# Side-chain replacements in an antibody against a clostridial DUF2442 protein

This site on a DUF2442 domain-containing protein from Clostridia mixed hydrophobic patches with acidic and basic side chains, spread over strands, helices and loops. An antibody Fv had to cover the greasy surfaces while offering partners to any charges it shielded from water. All structures and effects described here came from computation, not from experiment.

Target sequence: MIHMVPRPKEVKALEDYCLQVFFENGETKIYDMSALLEMPFYSKLKNKSLFNTVKVKDITLEWATGQDICPDELYNNSRSF

Starting Fv: VH: EVQLVESGGGLVQPGGSLRLSCAASGFTSDFSVTHWVRQAPGKGLEWVASILTDVGIISYADSVKGRFTISADTSKNTAYLQMNSLRAEDTAVYYCARDFTVTMAYWGQGTLVTVSS VL: DIQMTQSPSSLSASVGDRVTITCRASQSVNNFLAWYQQKPGKAPKLLIYSASRLRSGVPSRFSGSRSGTDFTLTISSLQPEDFATYYCQQSNEVPDTFGQGTKVEIK

Predicted structure:
């Protein structure tokens, strides 16, 4: 699979279910998880302790409960600064 | 409880300078995004500048780039807007706003800057 | 830059009326759309974030919706305290841009 978006290299969970994501190209972006948390696959991450388990794995992010996020979704739908 | 208080506004001649301050209290996180937003008399809201205090990333509106400098002193929980080479069109109420999300959830009361001869 | 076109510029309505304000983005802003209420002499107050999420403490008569790049703020039953100017704001990318505002007046 050809991957066109920058990879995350660091992530920090913020308040109100947002993520601060540091990308390999030097960009820092903020991703709002609120919409995804309404989906069954992500809904248990409304628990803040679980939400805060997010970390970088390979080309994207992963939570301890096994959820990950599409790399294109993460990069293209994060706010630029 | 979160509170933002702006100060430093006033009357200044064109070409002059002012420094605005935004003192914050009640925040428990080191991370924040601080924004300056202005509103000319009888007009709408215009974003001016932002600073991500954790990493020091700064952005400016084109209309102020090169003339205004945003900064923060985390030990005082205070953000600043240094405004140089002021012009009549910079006349506005200046608000600081803070956010841990992608929106501006917390606002100060505003401080008036008037630039006139 | 992303332009936010807000309509109408002003409106008059009676207490109890349903009020609808629209905001159109010149390109996709995803769900990074907020609505603010501003009363004369006061700072803006966040009502709606992420297009449709009601901020805690905001009355449930306020709601937001999205259809593509078109966003709507609805007040289901206008109250006297809802006299204000309303702004939409995109925060998908810098520069953050606001709509020009909608002034709501009570007849």
């Amino acid at each position: 699979m050809i991957h066109m978006v920058p990879r995350p290299k660091e992530v920090k969970a913020l308040e109100d279910y947002c993520l601060q994501v540091f990308f390999e190209n030097g960009e820092t972006k903020i991703y709002d998880m609120s919409a995804l948390l309404e989906m069954p696959f992500y809904s248990k991450l409304k628990n803040k302790s679980l939400f805060n388990t997010v970390k970088v794995k390979d080309i994207t992010l992963e939570w301890a409960t096994g959820q990950d996020i599409c790399p294109d979704e993460l990069y293209n739908n994060s706010r630029s600064f | 409880e979160v509170q933002l208080v702006e100060s430093g506004g006033g009357l200044v001649q064109p070409g002059g300078s002012l420094r605005l301050s935004c003192a914050a209290s009640g925040f428990t996180s080191d991370f924040s995004v601080t924004h300056w937003v202005r509103q000319a008399p009888g007009k709408g809201l215009e974003w001016v500048a932002s600073i991500l205090t954790d990493v020091g990333i700064i952005s400016y509106a084109d209309s102020v780039k090169g003339r205004f400098t945003i900064s923060a002193d985390t030990s005082k929980n205070t953000a600043y807007l240094q405004m140089n080479s002021l012009r009549a069109e910079d006349t506005a109420v200046y608000y600081c706003a803070r956010d841990f999300t992608v929106t501006m959830a917390y606002w100060g009361q505003g401080t008036l800057v008037t630039v006139s001869s | 830059d992303i332009q936010m076109t807000q309509s109408p510029s002003s409106l008059s309505a009676s207490v109890g009326d349903r009020v609808t304000i629209t905001c159109r983005a010149s390109q996709s802003v995803n769900n990074f759309l907020a609505w603010y209420q501003q009363k004369p002499g006061k700072a803006p107050k966040l009502l709606i974030y992420s297009a449709s999420r009601l901020r805690s403490g905001v009355p449930s008569r306020f709601s937001g919706s999205r259809s593509g790049t078109d966003f709507t703020l609805t007040i289901s039953s206008l109250q006297p305290e809802d006299f204000a100017t309303y702004y939409c704001q995109q925060s998908n990318e810098v520069p953050d841009t606001f709509g020009q505002g909608t002034k709501v007046e009570i007849k």

Numbering is sequential along each chain. HC and LC mark antibody heavy- and light-chain residues; unprefixed residues belong to the target.

In the starting model, HC Phe31 lay against Leu14, Gln20 and Ile30, while HC Val33, HC Leu52 and LC Val94 gathered around Phe81. HC Asp54 formed a salt bridge with Lys12, and LC Asp96 with Arg79. Each trial was compared with the parent, the best design up to that point.

## Trial 1: HC Ser29 to Leu and HC Phe31 to Tyr

Relative to the parent, these replacements weakened the predicted interaction. In CDR-H1, HC Ser29 had only grazed Glu15, while HC Phe31 covered Leu14, Gln20 and Ile30. The variant could not be placed reliably. A leucine beside an acid, or a hydroxyl on a largely hydrophobic patch, may have been unfavorable.

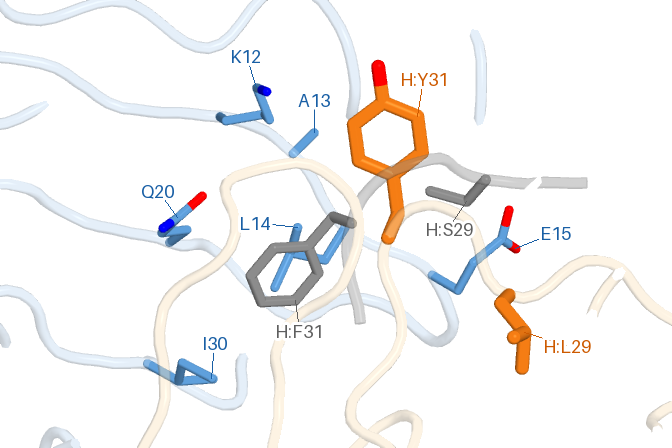
HC Ser29 to Leu and HC Phe31 to Tyr near Leu14, Glu15, Gln20 and Ile30, with old side chains gray, new ones orange and target residues blue. Dashes in these pictures mark polar contacts in a single prediction; a bond that most other predictions lack is treated as absent in the text.

## Trial 2: HC Phe31 to Leu and LC Ser91 to Ala

This mutant was expected to bind less avidly than the parent, and its position on the target was uncertain. Leucine kept the hydrophobicity of HC Phe31 but lacked its broad, flat face. LC Ser91, in CDR-L3, had hydrogen-bonded to Arg79 through its backbone, which alanine could also do, so the lost ring was a plausible but unproven cause.

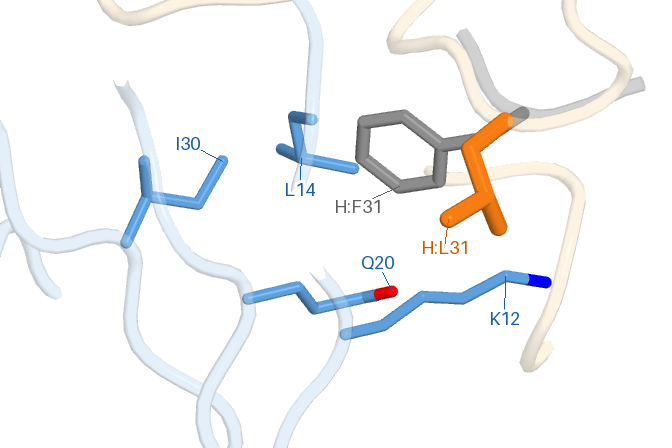
HC Phe31 to Leu beside Lys12, Leu14, Gln20 and Ile30.

## Trial 3: HC Val102 to Tyr and LC Arg53 to Asn

When these replacements were introduced, the computed verdict was impaired binding. HC Val102 in CDR-H3 had rested against Arg79, and LC Arg53 in CDR-L2 against Ser34. No dependable complex emerged. Tyrosine may have been too bulky for the valine's place, or asparagine too short to reach the target's helix.

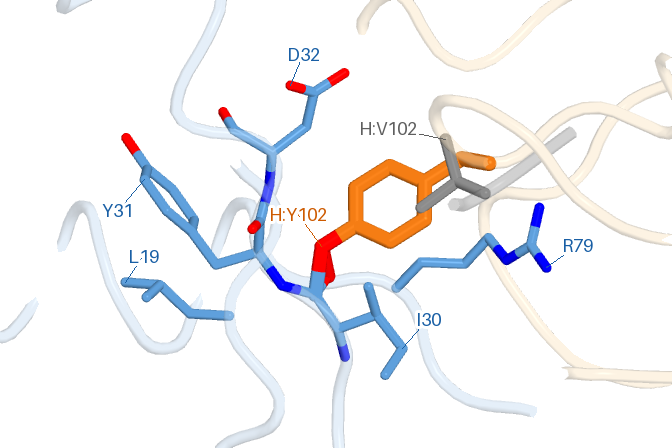
HC Val102 to Tyr among Ile30, Asp32 and Arg79.

## Trial 4: LC Ser91 to Asp

Aspartate here made the predicted interaction weaker than the parent's, with no settled binding mode. A negative charge near Arg79 might have looked attractive, but serine had bonded through its backbone, and LC Asp96 already paired with that arginine. The position may have had little room for a larger, charged group.

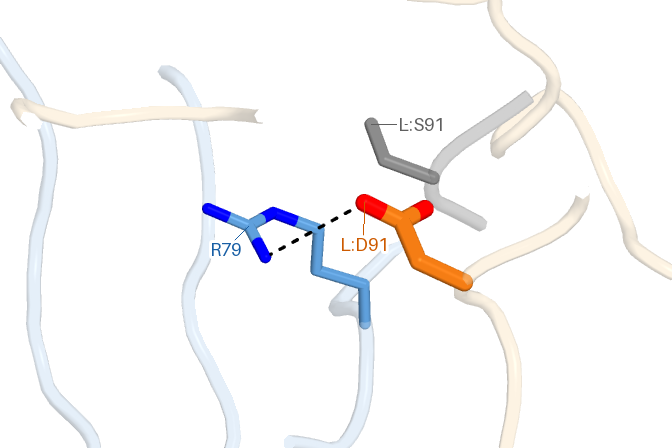
LC Ser91 to Asp beside Arg79.

## Trial 5: LC Phe32 to Ser and LC Ser50 to Asn

The double mutant was predicted to hold the target less tightly than the parent. LC Phe32 in CDR-L1 had spanned Asp32, Asn77 and Ser78, and LC Ser50 in CDR-L2 had hydrogen-bonded to Asp32. The new model was too uncertain to interpret; either the missing ring or the altered hydrogen-bond geometry could have been responsible.

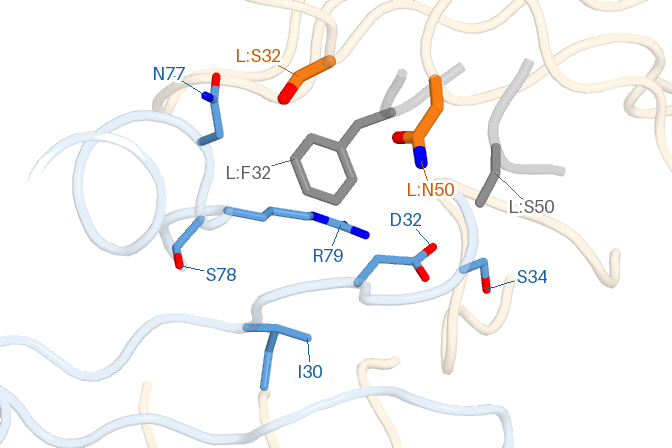
LC Phe32 to Ser and LC Ser50 to Asn near Asp32, Asn77, Ser78 and Arg79.

## Trial 6: LC Arg53 to Gly

With glycine introduced, the forecast was impaired binding, and the Fv found no convincing position. Glycine removed the side chain that had met Ser34, along with a positive charge near Glu38. As with asparagine earlier, lost reach and charge were possible causes.

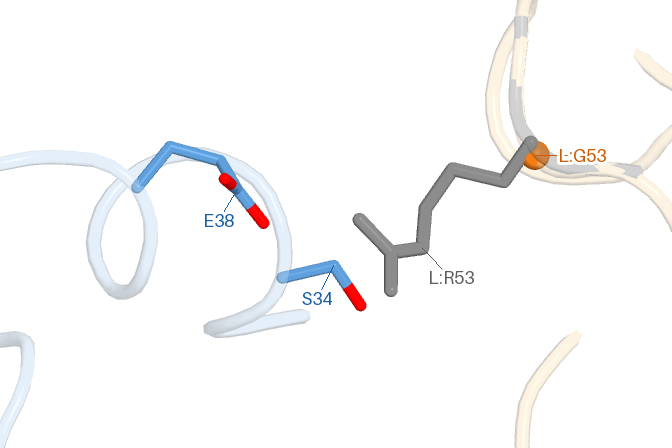
LC Arg53 to Gly, laid onto the parent's pose, near Ser34 and Glu38.

## Trial 7: HC Phe31 to Ala and LC Ser91 to Pro

Compared with the parent, this pair weakened predicted binding and left the complex poorly defined. Alanine could hardly have covered Leu14, Gln20 and Ile30 as the ring had. Proline constrains the backbone, the very part of LC Ser91 that bonded to Arg79. The two effects could not be separated.

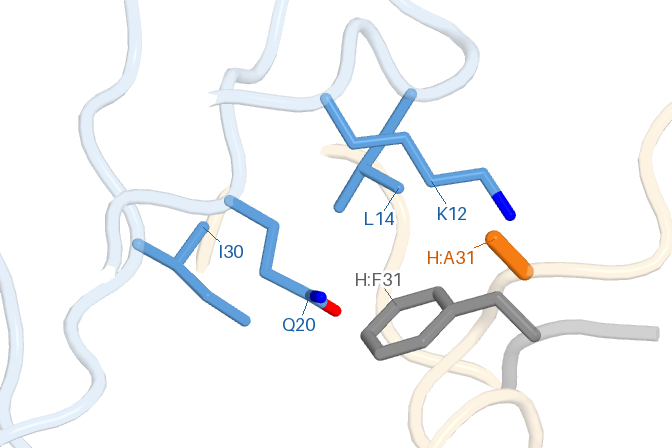
HC Phe31 to Ala beside Leu14, Gln20 and Ile30.

## Trial 8: HC Phe100 to Tyr and HC Thr101 to Lys

This mutant was expected to bind far more avidly than the parent. In CDR-H3, HC Phe100 had touched Glu15, and HC Thr101 had lain against Asp16 and Cys18. HC Tyr100 now leaned on Asp16, while HC Lys101 formed backbone-mediated hydrogen bonds with Asp16, a hydrogen bond to Ser34 and a salt bridge with Asp32. LC Arg53 lost its Ser34 contact.

A long, positive side chain plausibly suited this acidic stretch, although tyrosine's share of the gain was unknown. Both replacements were carried forward.

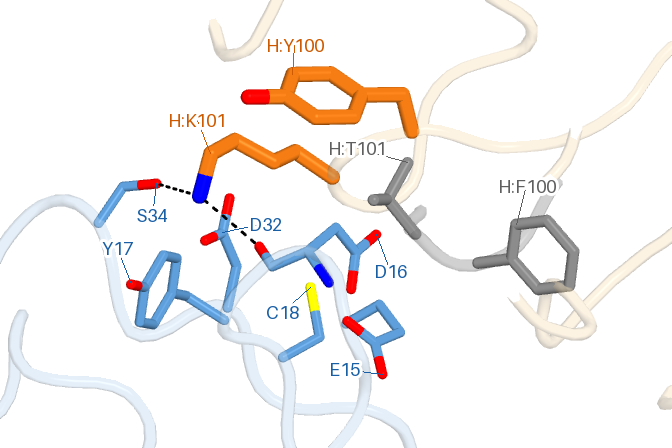
HC Phe100 to Tyr and HC Thr101 to Lys near Glu15, Asp16, Asp32 and Ser34.

## Trial 9: HC Leu52 to Tyr

Once tyrosine was introduced, the computed verdict was severe impairment. HC Leu52, in CDR-H2, had fitted against Gln20 and Phe81, and the variant gave no trustworthy arrangement. A longer, rigid ring probably crowded a space that leucine already filled.

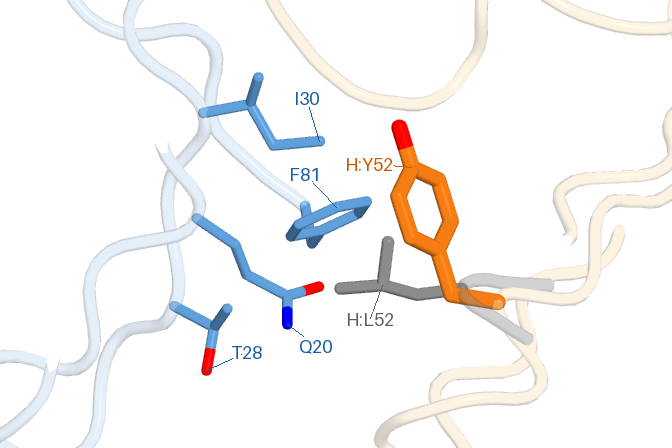
HC Leu52 to Tyr among Gln20, Thr28, Ile30 and Phe81.

## Trial 10: HC Asp99 to Glu

Relative to the parent, glutamate made the predicted interaction much stronger. HC Asp99 in CDR-H3 had scarcely reached Arg79, whereas HC Glu99 formed a salt bridge with it. The extra methylene apparently brought the same charge within range. HC Asp54 also gained contact with Gln20, while HC Lys101 lost its salt bridge to Asp32, suggesting that this bridge was dispensable. HC Glu99 joined the parent.

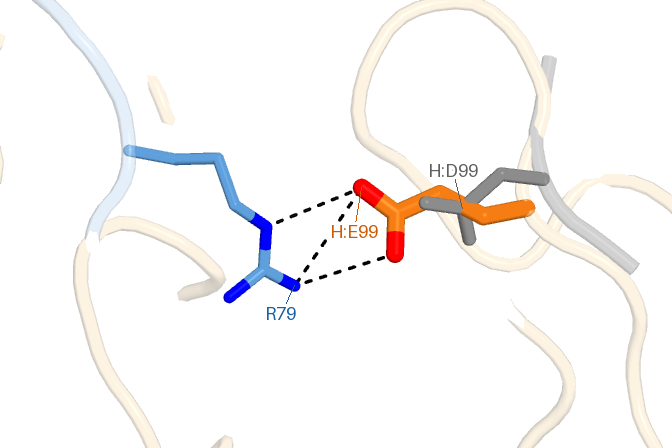
HC Asp99 to Glu beside Arg79.

## Trial 11: LC Asn30 to Gly and LC Arg53 to Tyr

This mutant was modelled as binding less avidly than the parent. LC Asn30 in CDR-L1 had hydrogen-bonded to the Asn76 backbone and touched Asn77; glycine made no lasting contact. LC Arg53 had by now formed a salt bridge with Glu38, whereas tyrosine only brushed Ser34, Ala35 and Glu38. Either lost polar interaction could have contributed.

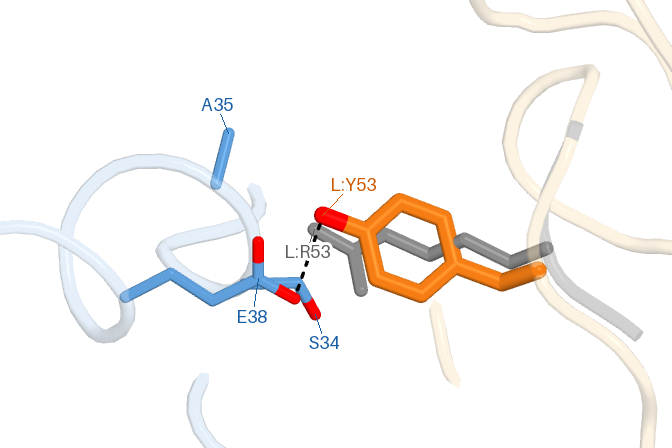
LC Arg53 to Tyr near Ser34, Ala35 and Glu38.

## Trial 12: HC Val102 to Asp and LC Asp96 to Glu

With these replacements in place, the prediction was greatly impaired binding, and no credible complex formed. HC Val102 had lain against Arg79, and LC Asp96 in CDR-L3 had formed a salt bridge with it. Aspartate may have put a charge where a compact hydrophobic group fitted better, and lengthening an acid that already reached its partner may have spoiled the geometry.

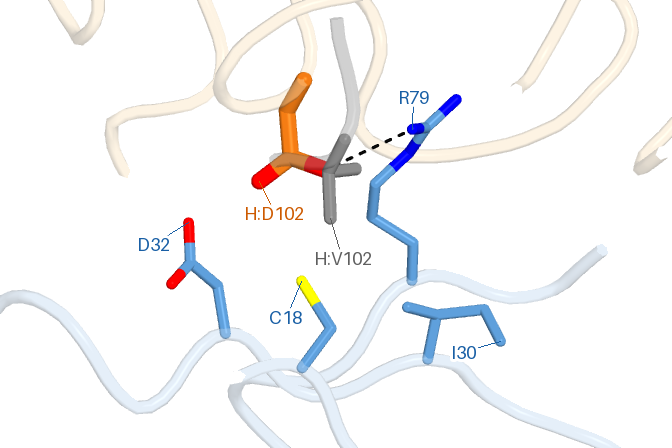
HC Val102 to Asp among Cys18, Ile30, Asp32 and Arg79.

## Trial 13: LC Asn30 to Gln and LC Ser91 to Trp

These replacements made the predicted interaction much weaker than the parent's and left its geometry unresolved. Glutamine may have overshot the hydrogen bond from LC Asn30 to the Asn76 backbone. LC Ser91 made only marginal contact with Arg79 in this parent, but tryptophan would have demanded far more room.

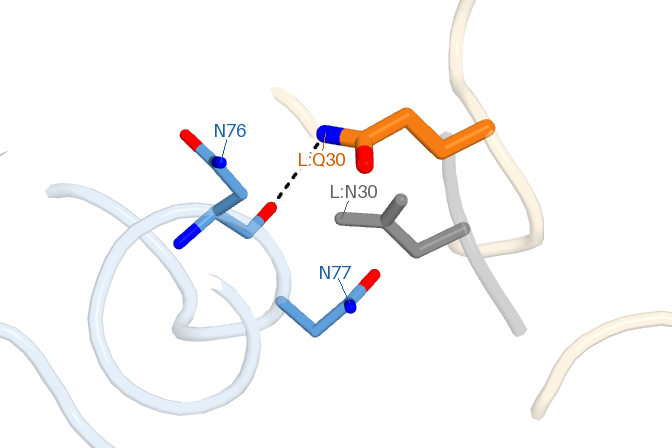
LC Asn30 to Gln beside Asn76 and Asn77.

## Trial 14: LC Phe32 to Val

The valine mutant was expected to bind less avidly than the parent. The ring had stretched across Asn77, Ser78 and Arg79, while valine kept no steady hold on the target. Together with the earlier serine variant, this suggested that the position needed reach and surface area, beyond hydrophobicity alone.

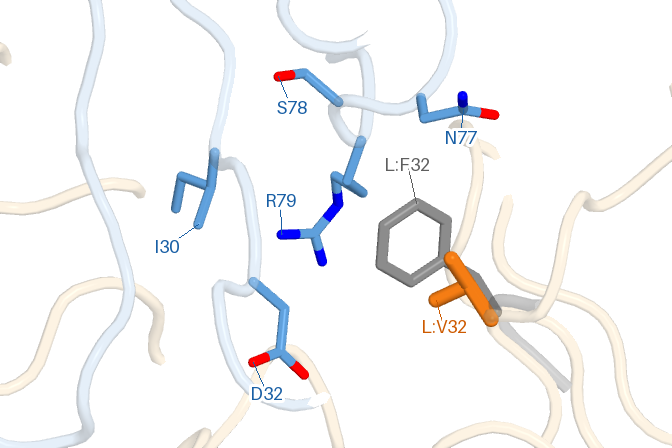
LC Phe32 to Val near Asn77, Ser78 and Arg79.

## Trial 15: LC Arg55 to Gln and LC Asn92 to Lys

When this pair was introduced, the computed verdict was improved binding. Neither LC Arg55 nor LC Gln55, in CDR-L2, consistently touched the target. LC Lys92 in CDR-L3 kept asparagine's backbone-to-backbone hydrogen bond with Ser80 but brought a like charge near Lys29.

These local contacts did not explain the gain. Elsewhere, HC Phe31 regained contact with Leu14 and Gln20, and HC Glu99 settled against Arg79, while HC Asp54 eased away from Gln20 and HC Ile57 from Phe81. Both replacements were kept.

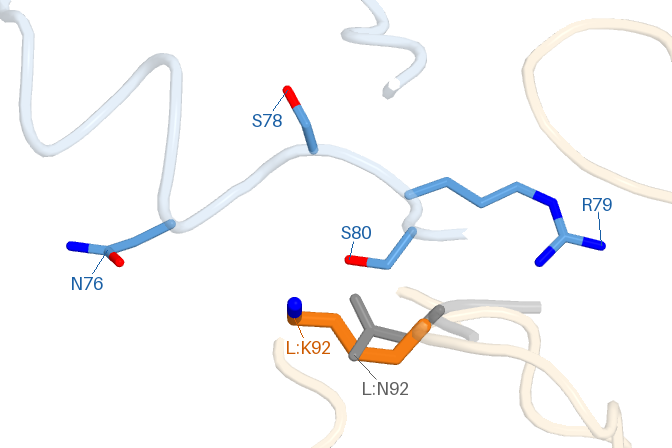
LC Asn92 to Lys near Asn76, Ser78, Arg79 and Ser80.

## Trial 16: LC Ser91 to Ala and LC Lys92 to Asn

Relative to the parent, these replacements weakened the predicted interaction. The backbone hydrogen bonds to Arg79 and Ser80 survived, and the like charge near Lys29 disappeared. However, close contact was lost between HC Phe31 and Gln20, HC Glu99 and Arg79, and HC Val102 and Ile30. The cost may have been indirect and could not be assigned to either replacement.

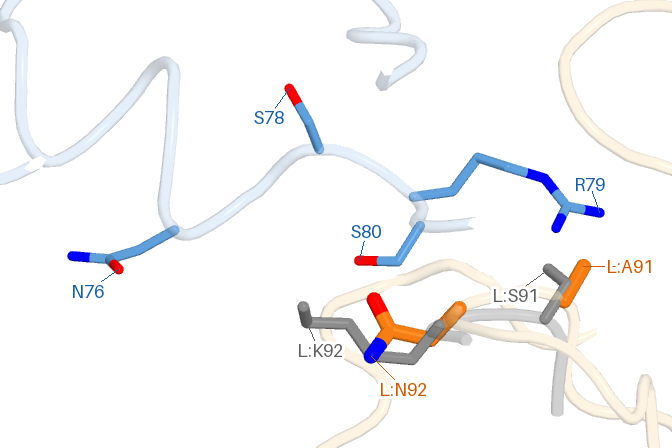
LC Ser91 to Ala and LC Lys92 to Asn near Arg79 and Ser80.

## The resulting design

The best design came from trial 15 and carried HC Glu99, HC Tyr100, HC Lys101, LC Gln55 and LC Lys92. It was predicted to bind far better than the starting Fv, with a confidently modelled interface.

Final Fv: VH: EVQLVESGGGLVQPGGSLRLSCAASGFTSDFSVTHWVRQAPGKGLEWVASILTDVGIISYADSVKGRFTISADTSKNTAYLQMNSLRAEDTAVYYCAREYKVTMAYWGQGTLVTVSS VL: DIQMTQSPSSLSASVGDRVTITCRASQSVNNFLAWYQQKPGKAPKLLIYSASRLQSGVPSRFSGSRSGTDFTLTISSLQPEDFATYYCQQSKEVPDTFGQGTKVEIK

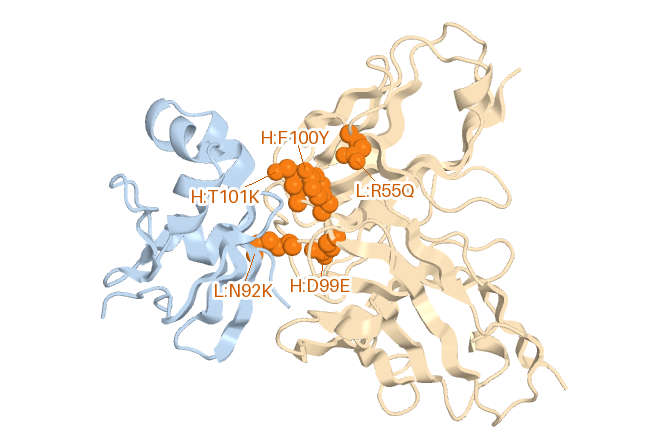
The whole final complex, with the target pale blue, the binder pale orange and side chains that differ from the start as orange spheres.

## What the predictions favored at this site

The predictions favored charges long enough to reach their partners. HC Glu99 and LC Asp96 paired with Arg79, LC Arg53 with Glu38, and HC Asp54 with Lys12. HC Lys101, introduced together with HC Tyr100, hydrogen-bonded to Asp16 and Ser34.

They also favored phenylalanine at HC 31 over Leu14, Gln20 and Ile30, and at LC 32 over Asn77 to Arg79. Compact hydrophobic side chains suited HC 52 beside Phe81 and HC 102 beside Ile30 and Arg79. LC Asn30, LC Ser91 and the backbone of LC 92 supplied hydrogen bonds to the target's C-terminal stretch.

The changes to avoid were shrinking those phenylalanines, removing LC Arg53, adding bulk at HC 52, and adding bulk or negative charge at HC 102 or LC 91. The evidence was firmest where replacements were tried alone: HC 52, HC 99, LC 32, LC 53 and LC 91.